User: The target is a histidine kinase, or possibly one domain of it.

Target sequence: MIEKQFIKEDVPVAKVKIQSAEELMLLAHQALKDGDYDELASLAGSIRNISEDLVRMNNLGKLIEVASKLQKKSGVRLELVTRTERTETIEY

Starting nanobody: QLQLVESGGGLVQAGGSMRLSCAASGTSGLKYAGWHRQAPGKQRELVAKIYKGKIIYDDSVKGRFTISRDNTKNTVYLQMNSLKVEDTAVYYCAAIFANPPAGLYWGQGTQVTVSS

Structure prediction before any mutation:
Amino acid sequence: MIEKQFIKEDVPVAKVKIQSAEELMLLAHQALKDGDYDELASLAGSIRNISEDLVRMNNLGKLIEVASKLQKKSGVRLELVTRTERTETIEY
Amino acid sequence: QLQLVESGGGLVQAGGSMRLSCAASGTSGLKYAGWHRQAPGKQRELVAKIYKGKIIYDDSVKGRFTISRDNTKNTVYLQMNSLKVEDTAVYYCAAIFANPPAGLYWGQGTQVTVSS
Repeated sequence: MIEKQFIKEDVPVAKVKIQSAEELMLLAHQALKDGDYDELASLAGSIRNISEDLVRMNNLGKLIEVASKLQKKSGVRLELVTRTERTETIEY
Repeated sequence: QLQLVESGGGLVQAGGSMRLSCAASGTSGLKYAGWHRQAPGKQRELVAKIYKGKIIYDDSVKGRFTISRDNTKNTVYLQMNSLKVEDTAVYYCAAIFANPPAGLYWGQGTQVTVSS
């Protein structure tokens, strides 16, 4: 379920991104059938950008899920460690 | 920044008519424009779209709904005639613009309720 794939704060945005990707895929399919390859390439770029966002958001949700289970079992608190401009998850 | 704002929704009796508007702000002409709807407990579904001069309607609304646009106002319309109770839903507009930023944009939705 979407609610388990993402942190709660991201679920509304993730739903909108998924809906957008679905419509973009339909438009890309039509562009391919029409032989409009420039348009197809543009739509594919938009789909790729949304997909990359969804991957990042899903990975964060998975990592937070794992961290939450670890905290319940051990009582160890987890912190996000940022290097440069990126957020990293500490695994135990 | 780019925004899509739907308006025109409300309560209407079955058999009645209603016109929805979707105003785009912050940029130039529409490349893709569409209306989708989501009834309680259902998935969002396409109602009508305009893409590269081609207009497509869902079979359930053909002959009753008309999508159009006014590029000078950067606005998309949905004229809904012969409304039925099953047309009750939140209606969302969607758009792709000719200029950046790229991507598909959605409005906030407007409620349409058709009473029997």

What is the site like?

Reply: It is mostly helical. The target's Leu24, Leu27 and Leu43 offer hydrophobic surface, alongside polar Gln19, Ser20, Gln30, Ser42 and Ser46 and acidic Glu23, Asp34, Asp36 and Glu39. Numbering is sequential along each chain, with no antibody scheme. All structures and binding effects here are computed predictions, not laboratory measurements.

User: What does S28G/K31Y/K52N do to the nanobody in the first round?

Reply: It is expected to hurt. Initially, binder Lys31 in CDR1 forms a salt bridge with target Glu39, and binder Lys52 in CDR2 with target Asp36, while binder Ser28 has no stable contact. The variant cannot be placed reliably, but removing positive charges beside an acidic surface is a plausible cost.

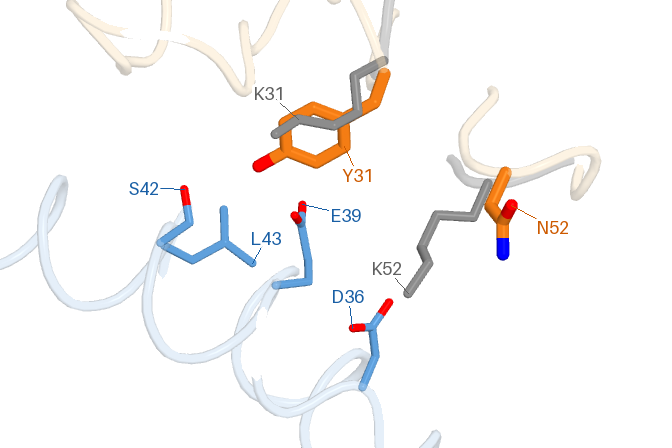
K31Y and K52N are overlaid on the earlier pose near target Asp36 and Glu39, with old side chains gray, new ones orange and target residues blue. The close-ups each come from a single predicted structure, whose polar contacts are dashed; the discussion ignores those that don't recur across predictions.

User: How about Y32V/Y51R/K52N?

Reply: This scores below the start. Binder Tyr32 and Tyr51 both rest against target Leu27, hydrogen bonding to target Glu23 and Glu39 respectively. Tyrosine suits such mixed surfaces, offering a ring to leucine and a hydroxyl to carboxylate. No dependable pose emerges, and the binder also loses Lys52, so the blame cannot be assigned.

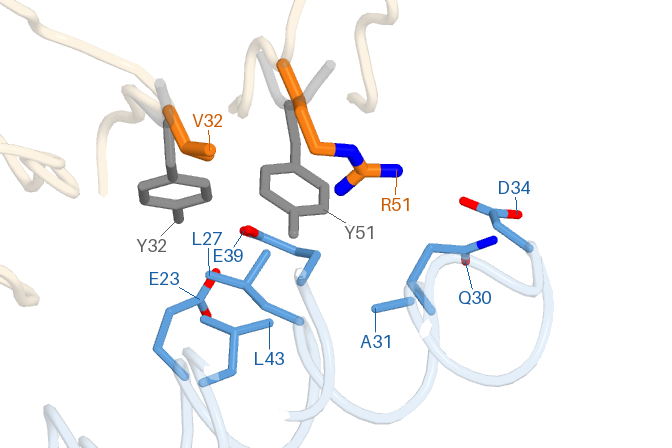
Y51R and Y32V are laid onto the earlier pose beside target Glu23, Leu27 and Glu39.

User: And Y32R/Y51K/I96V?

Reply: Predicted affinity decreases from the start. The same tyrosines become flexible cations, and binder Ile96 in CDR3, which grazes target Leu24, Leu27 and Leu43, shrinks. The new contacts are uncertain, but the result suggests that adding positive charge is not enough at this acidic site.

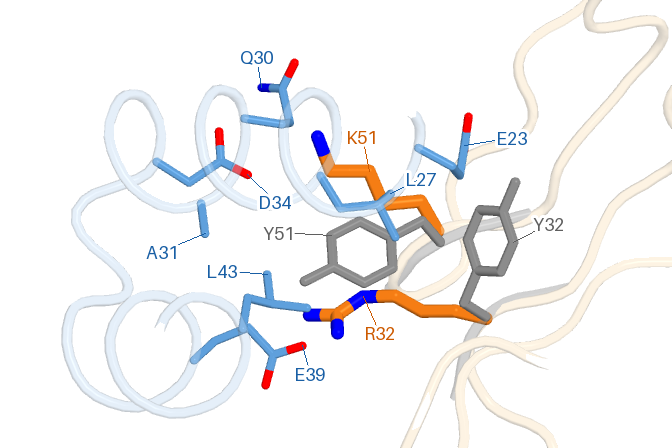
Y32R and Y51K appear on the earlier pose with target Glu23, Leu27 and Glu39.

User: What happens with Y32N/K49I/L104Y?

Reply: It is expected to be a weaker binder, so the start remains the running best. Binder Tyr32, Lys49 and Leu104 all meet target Glu23, the lysine through a salt bridge, and Leu104 also lies against target Ser20 and Leu24. Disturbing that cluster may explain the loss, though the variant has no trustworthy pose.

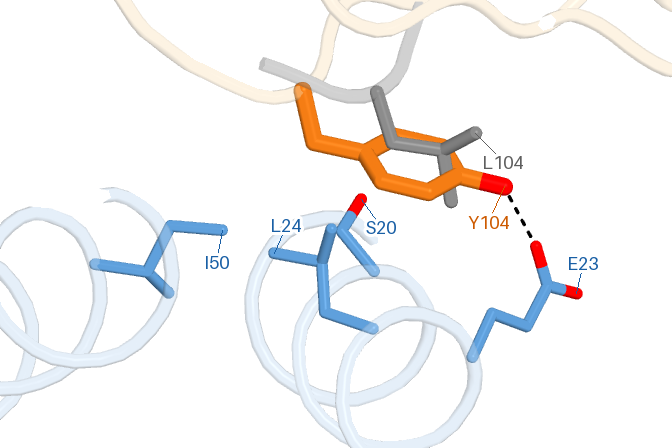
L104Y is shown with target Ser20, Glu23, Leu24 and Ile50.

User: What about A102L alone?

Reply: It is predicted to be beneficial and becomes the running best. Binder position 102, in CDR3, only brushes target Ser46 as either alanine or leucine. Leucine offers more hydrophobic surface, but the contacts do not explain the gain.

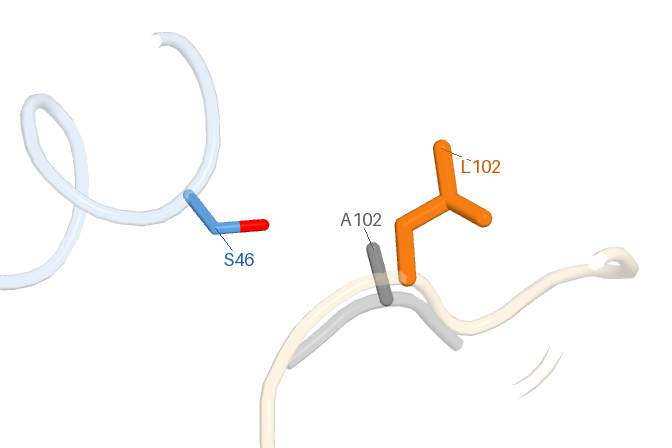
A102L is shown beside target Ser46.

User: And adding G103E to that?

Reply: Predicted affinity increases, so the running best now carries A102L/G103E. Binder Glu103 merely skims target Ser46, as the glycine does. Elsewhere, binder Leu102 now settles against target Ser42 and Leu43, and the binder's framework Arg44 gains a hydrogen bond to target Gln19. Replacing a flexible glycine may steady CDR3 in a shape that seats the leucine.

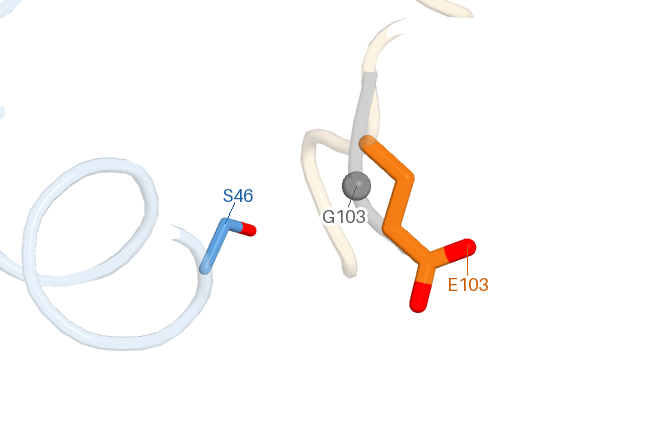
G103E is shown near target Ser46.

User: How does L104N fare?

Reply: It scores far below the running best. Binder Leu104 in CDR3 sits against target Ser20 and Glu23, and with asparagine there is no reliable pose. The side chains are similar in size, so nonpolar packing probably matters here, even against polar neighbors.

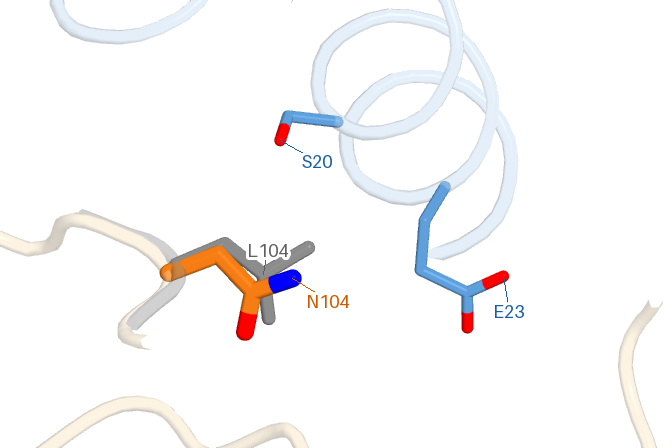
L104N is superimposed on the earlier pose by target Ser20 and Glu23.

User: What does Y32H do?

Reply: It is expected to hurt considerably. Binder His32 still touches target Leu27, but gives up tyrosine's packing and hydrogen bond with target Glu23, bonding to target Glu39 instead. Binder Tyr51 loses its hold on that glutamate, while binder Ile96 gains packing against target Leu27. The shorter ring seems to abandon one acid and compete with its neighbor for the other.

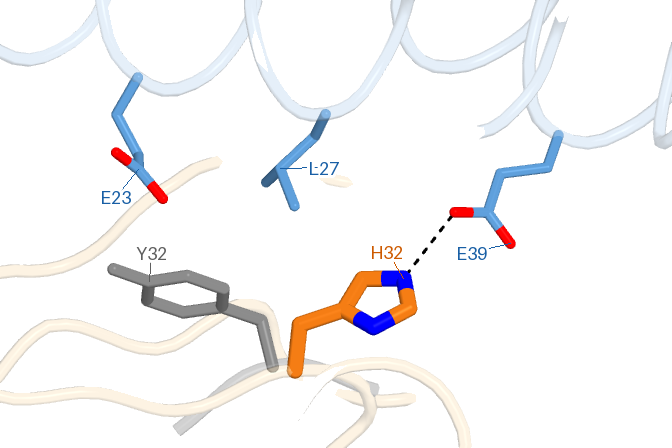
Y32H is shown among target Glu23, Leu27 and Glu39.

User: And the round with K31P?

Reply: This substitution is predicted to be deleterious. Binder Lys31 lies along target Glu39 and pairs with its charge, whereas proline makes no lasting contact. Binder Lys52 also loses a salt bridge to target Asp34. Lost charge pairing is the likely cause, and proline may also constrain CDR1.

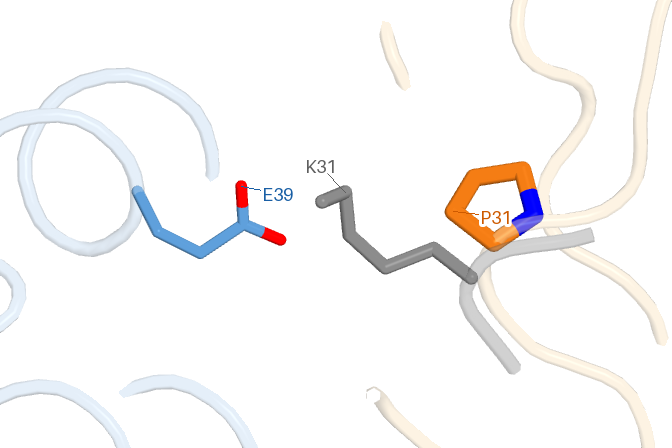
K31P is shown next to target Glu39.

User: What comes of Y32D/Y51I/K52Y?

Reply: Predicted affinity decreases relative to the running best, and the nanobody adopts a different pose. Binder Asp32 pairs with target Lys17, and binder Ile51 meets target Ser20 and Leu24. Binder Tyr52 hydrogen bonds to target Lys17, Ser46 and Asp53, replacing the lysine's salt bridges to target Asp34, Asp36 and Glu39. The new contacts apparently do not compensate for the original arrangement.

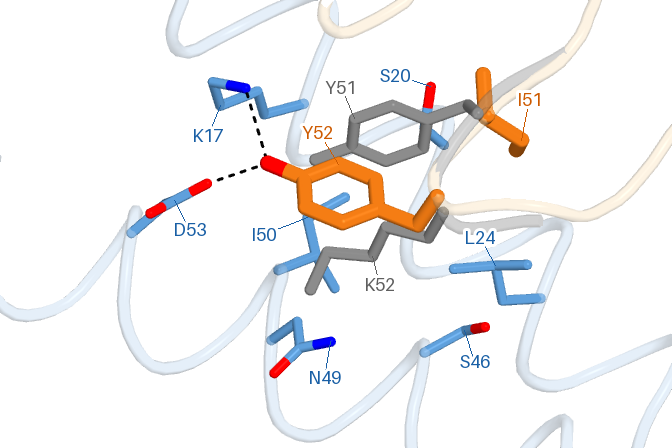
K52Y and Y51I are shown with the old binder laid onto the new pose, near target Lys17, Ser20, Leu24 and Asp53.

User: How about Y51F/I96T/L102I?

Reply: It is expected to be a much weaker binder. Binder position 51 loses the hydroxyl that bonds to target Glu39, and position 96 turns polar beside target Leu24 and Leu27. Isoleucine changes the branching of binder Leu102, which fits against target Glu39, Ser42 and Leu43. Any of these could matter, and the variant's placement is unresolved.

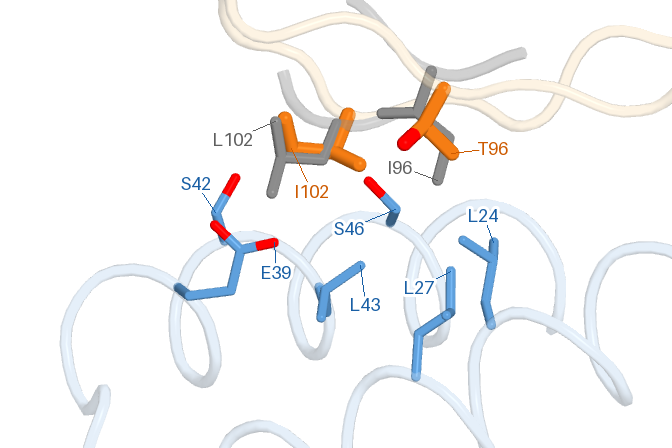
L102I and I96T are shown with target Leu24, Leu27, Ser42 and Leu43.

User: What about K54H/P101F/E103T?

Reply: This scores far below the running best. Binder His54 gains packing and a hydrogen bond with target Gln30, which the lysine only grazes. Binder position 101 has no persistent contact either way, and Thr103 loses glutamate's faint touch on target Ser46. These contacts do not explain so large a drop; altered CDR3 shape is one possibility.

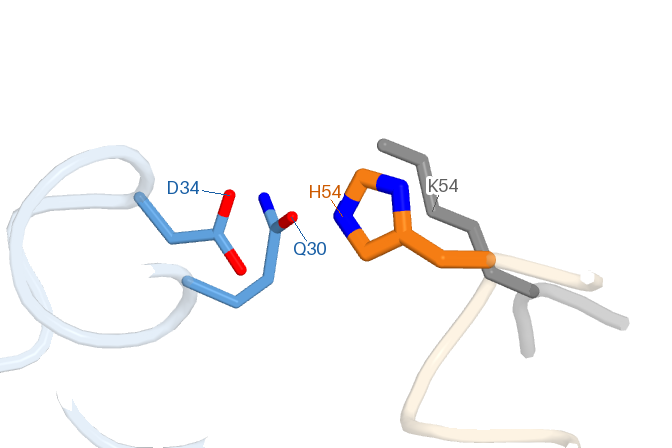
K54H is shown beside target Gln30 and Asp34.

User: And K49A/K54R/I96F?

Reply: The combination is expected to hurt. Binder Phe96 makes fuller contact with target Leu24 and Leu27, and binder Trp106 gains packing against target Gln19. Binder Arg54 forms a salt bridge to target Asp34 as binder Lys52 loses its own. Binder Ala49 cannot keep the bridge to target Glu23, which may outweigh the gains, though no variant isolates it.

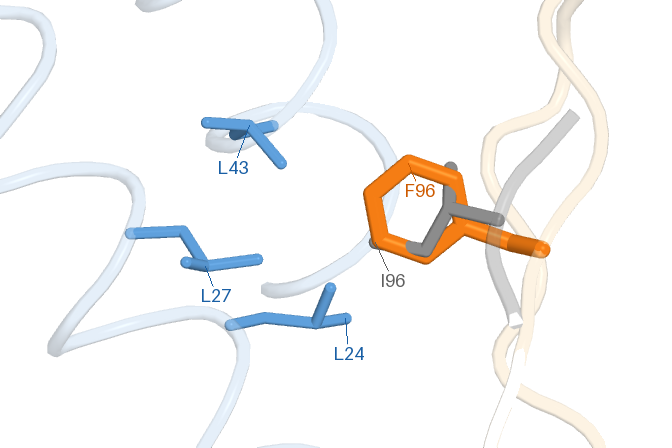
I96F is shown with target Leu24, Leu27 and Leu43.

User: What does Y51P do alone?

Reply: Predicted affinity decreases sharply. Binder Tyr51 spans target Leu27, Gln30 and Glu39, and the proline variant has no convincing pose. Proline lacks both the aromatic ring and the hydroxyl, and may distort the CDR2 backbone too.

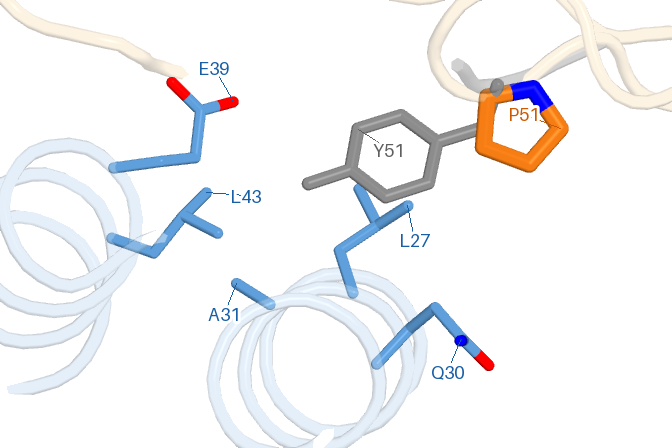
Y51P is shown near target Leu27, Gln30 and Glu39.

User: How does Y32S/K52P/L104F compare?

Reply: It is predicted to be strongly deleterious. The binder gives up Tyr32's ring against target Glu23 and Leu27, along with Lys52's salt bridges, and puts a bulkier residue at 104 by target Ser20. Lost packing, lost charge and crowding could all contribute, but the new geometry is uncertain.

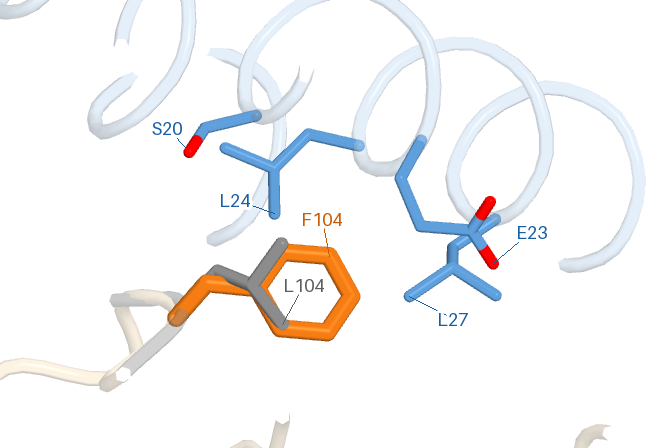
L104F is overlaid on the earlier pose with target Ser20, Glu23, Leu24 and Leu27.

User: And S28D/F97D/A98D?

Reply: This is expected to help, and it becomes the running best. Binder position 28 in CDR1 and positions 97 and 98 in CDR3 make no stable target contact before or after, so contacts offer no explanation. The aspartates might alter loop preferences or suit solvent exposure, but none can be credited individually.

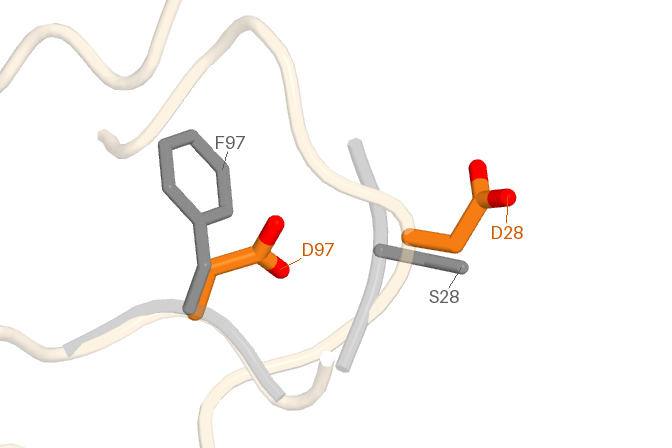
S28D and F97D are shown with no target residue close enough to draw.

User: Which design ranks highest overall?

Reply: The one carrying S28D/F97D/A98D/A102L/G103E. It is expected to be a much stronger binder than the start, with moderate confidence in its predicted interface.

Its sequence: QLQLVESGGGLVQAGGSMRLSCAASGTDGLKYAGWHRQAPGKQRELVAKIYKGKIIYDDSVKGRFTISRDNTKNTVYLQMNSLKVEDTAVYYCAAIDDNPPLELYWGQGTQVTVSS

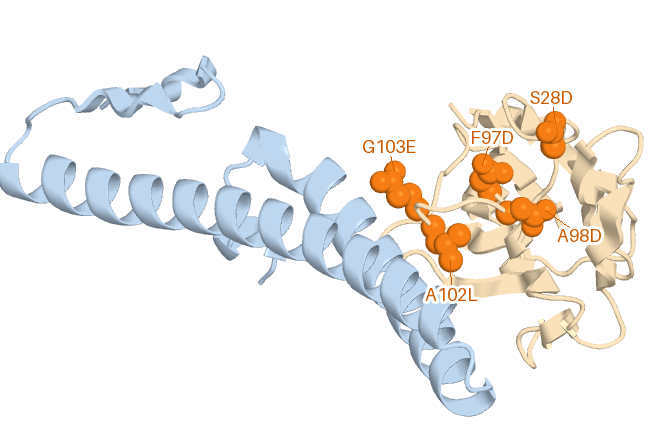
The whole complex shows the target in pale blue and the binder in pale orange, with side chains that differ from the start as orange spheres.

User: So what does this target want from a binder?

Reply: The predictions favor tyrosines at binder positions 32 and 51, covering target Leu27 while hydrogen bonding to target Glu23 and Glu39. Around them, they favor lysines at binder positions 31, 49 and 52, paired with target Glu39, Glu23 and Asp36, although only Lys31 is tested alone. The binder's framework Arg44 and Trp106 meet target Gln19 and Ser20, but are never varied.

In CDR3, the preference is for binder Leu102 against target Ser42 and Leu43, binder Leu104 against target Ser20 and Glu23, and glutamate between them at 103. Aspartates at binder positions 28, 97 and 98 are favored as a group, outside the contact surface.

The predictions argue against proline at binder positions 31 and 51, histidine at 32 and asparagine at 104, and more broadly against trading the central tyrosines or salt-bridging lysines for new contacts elsewhere.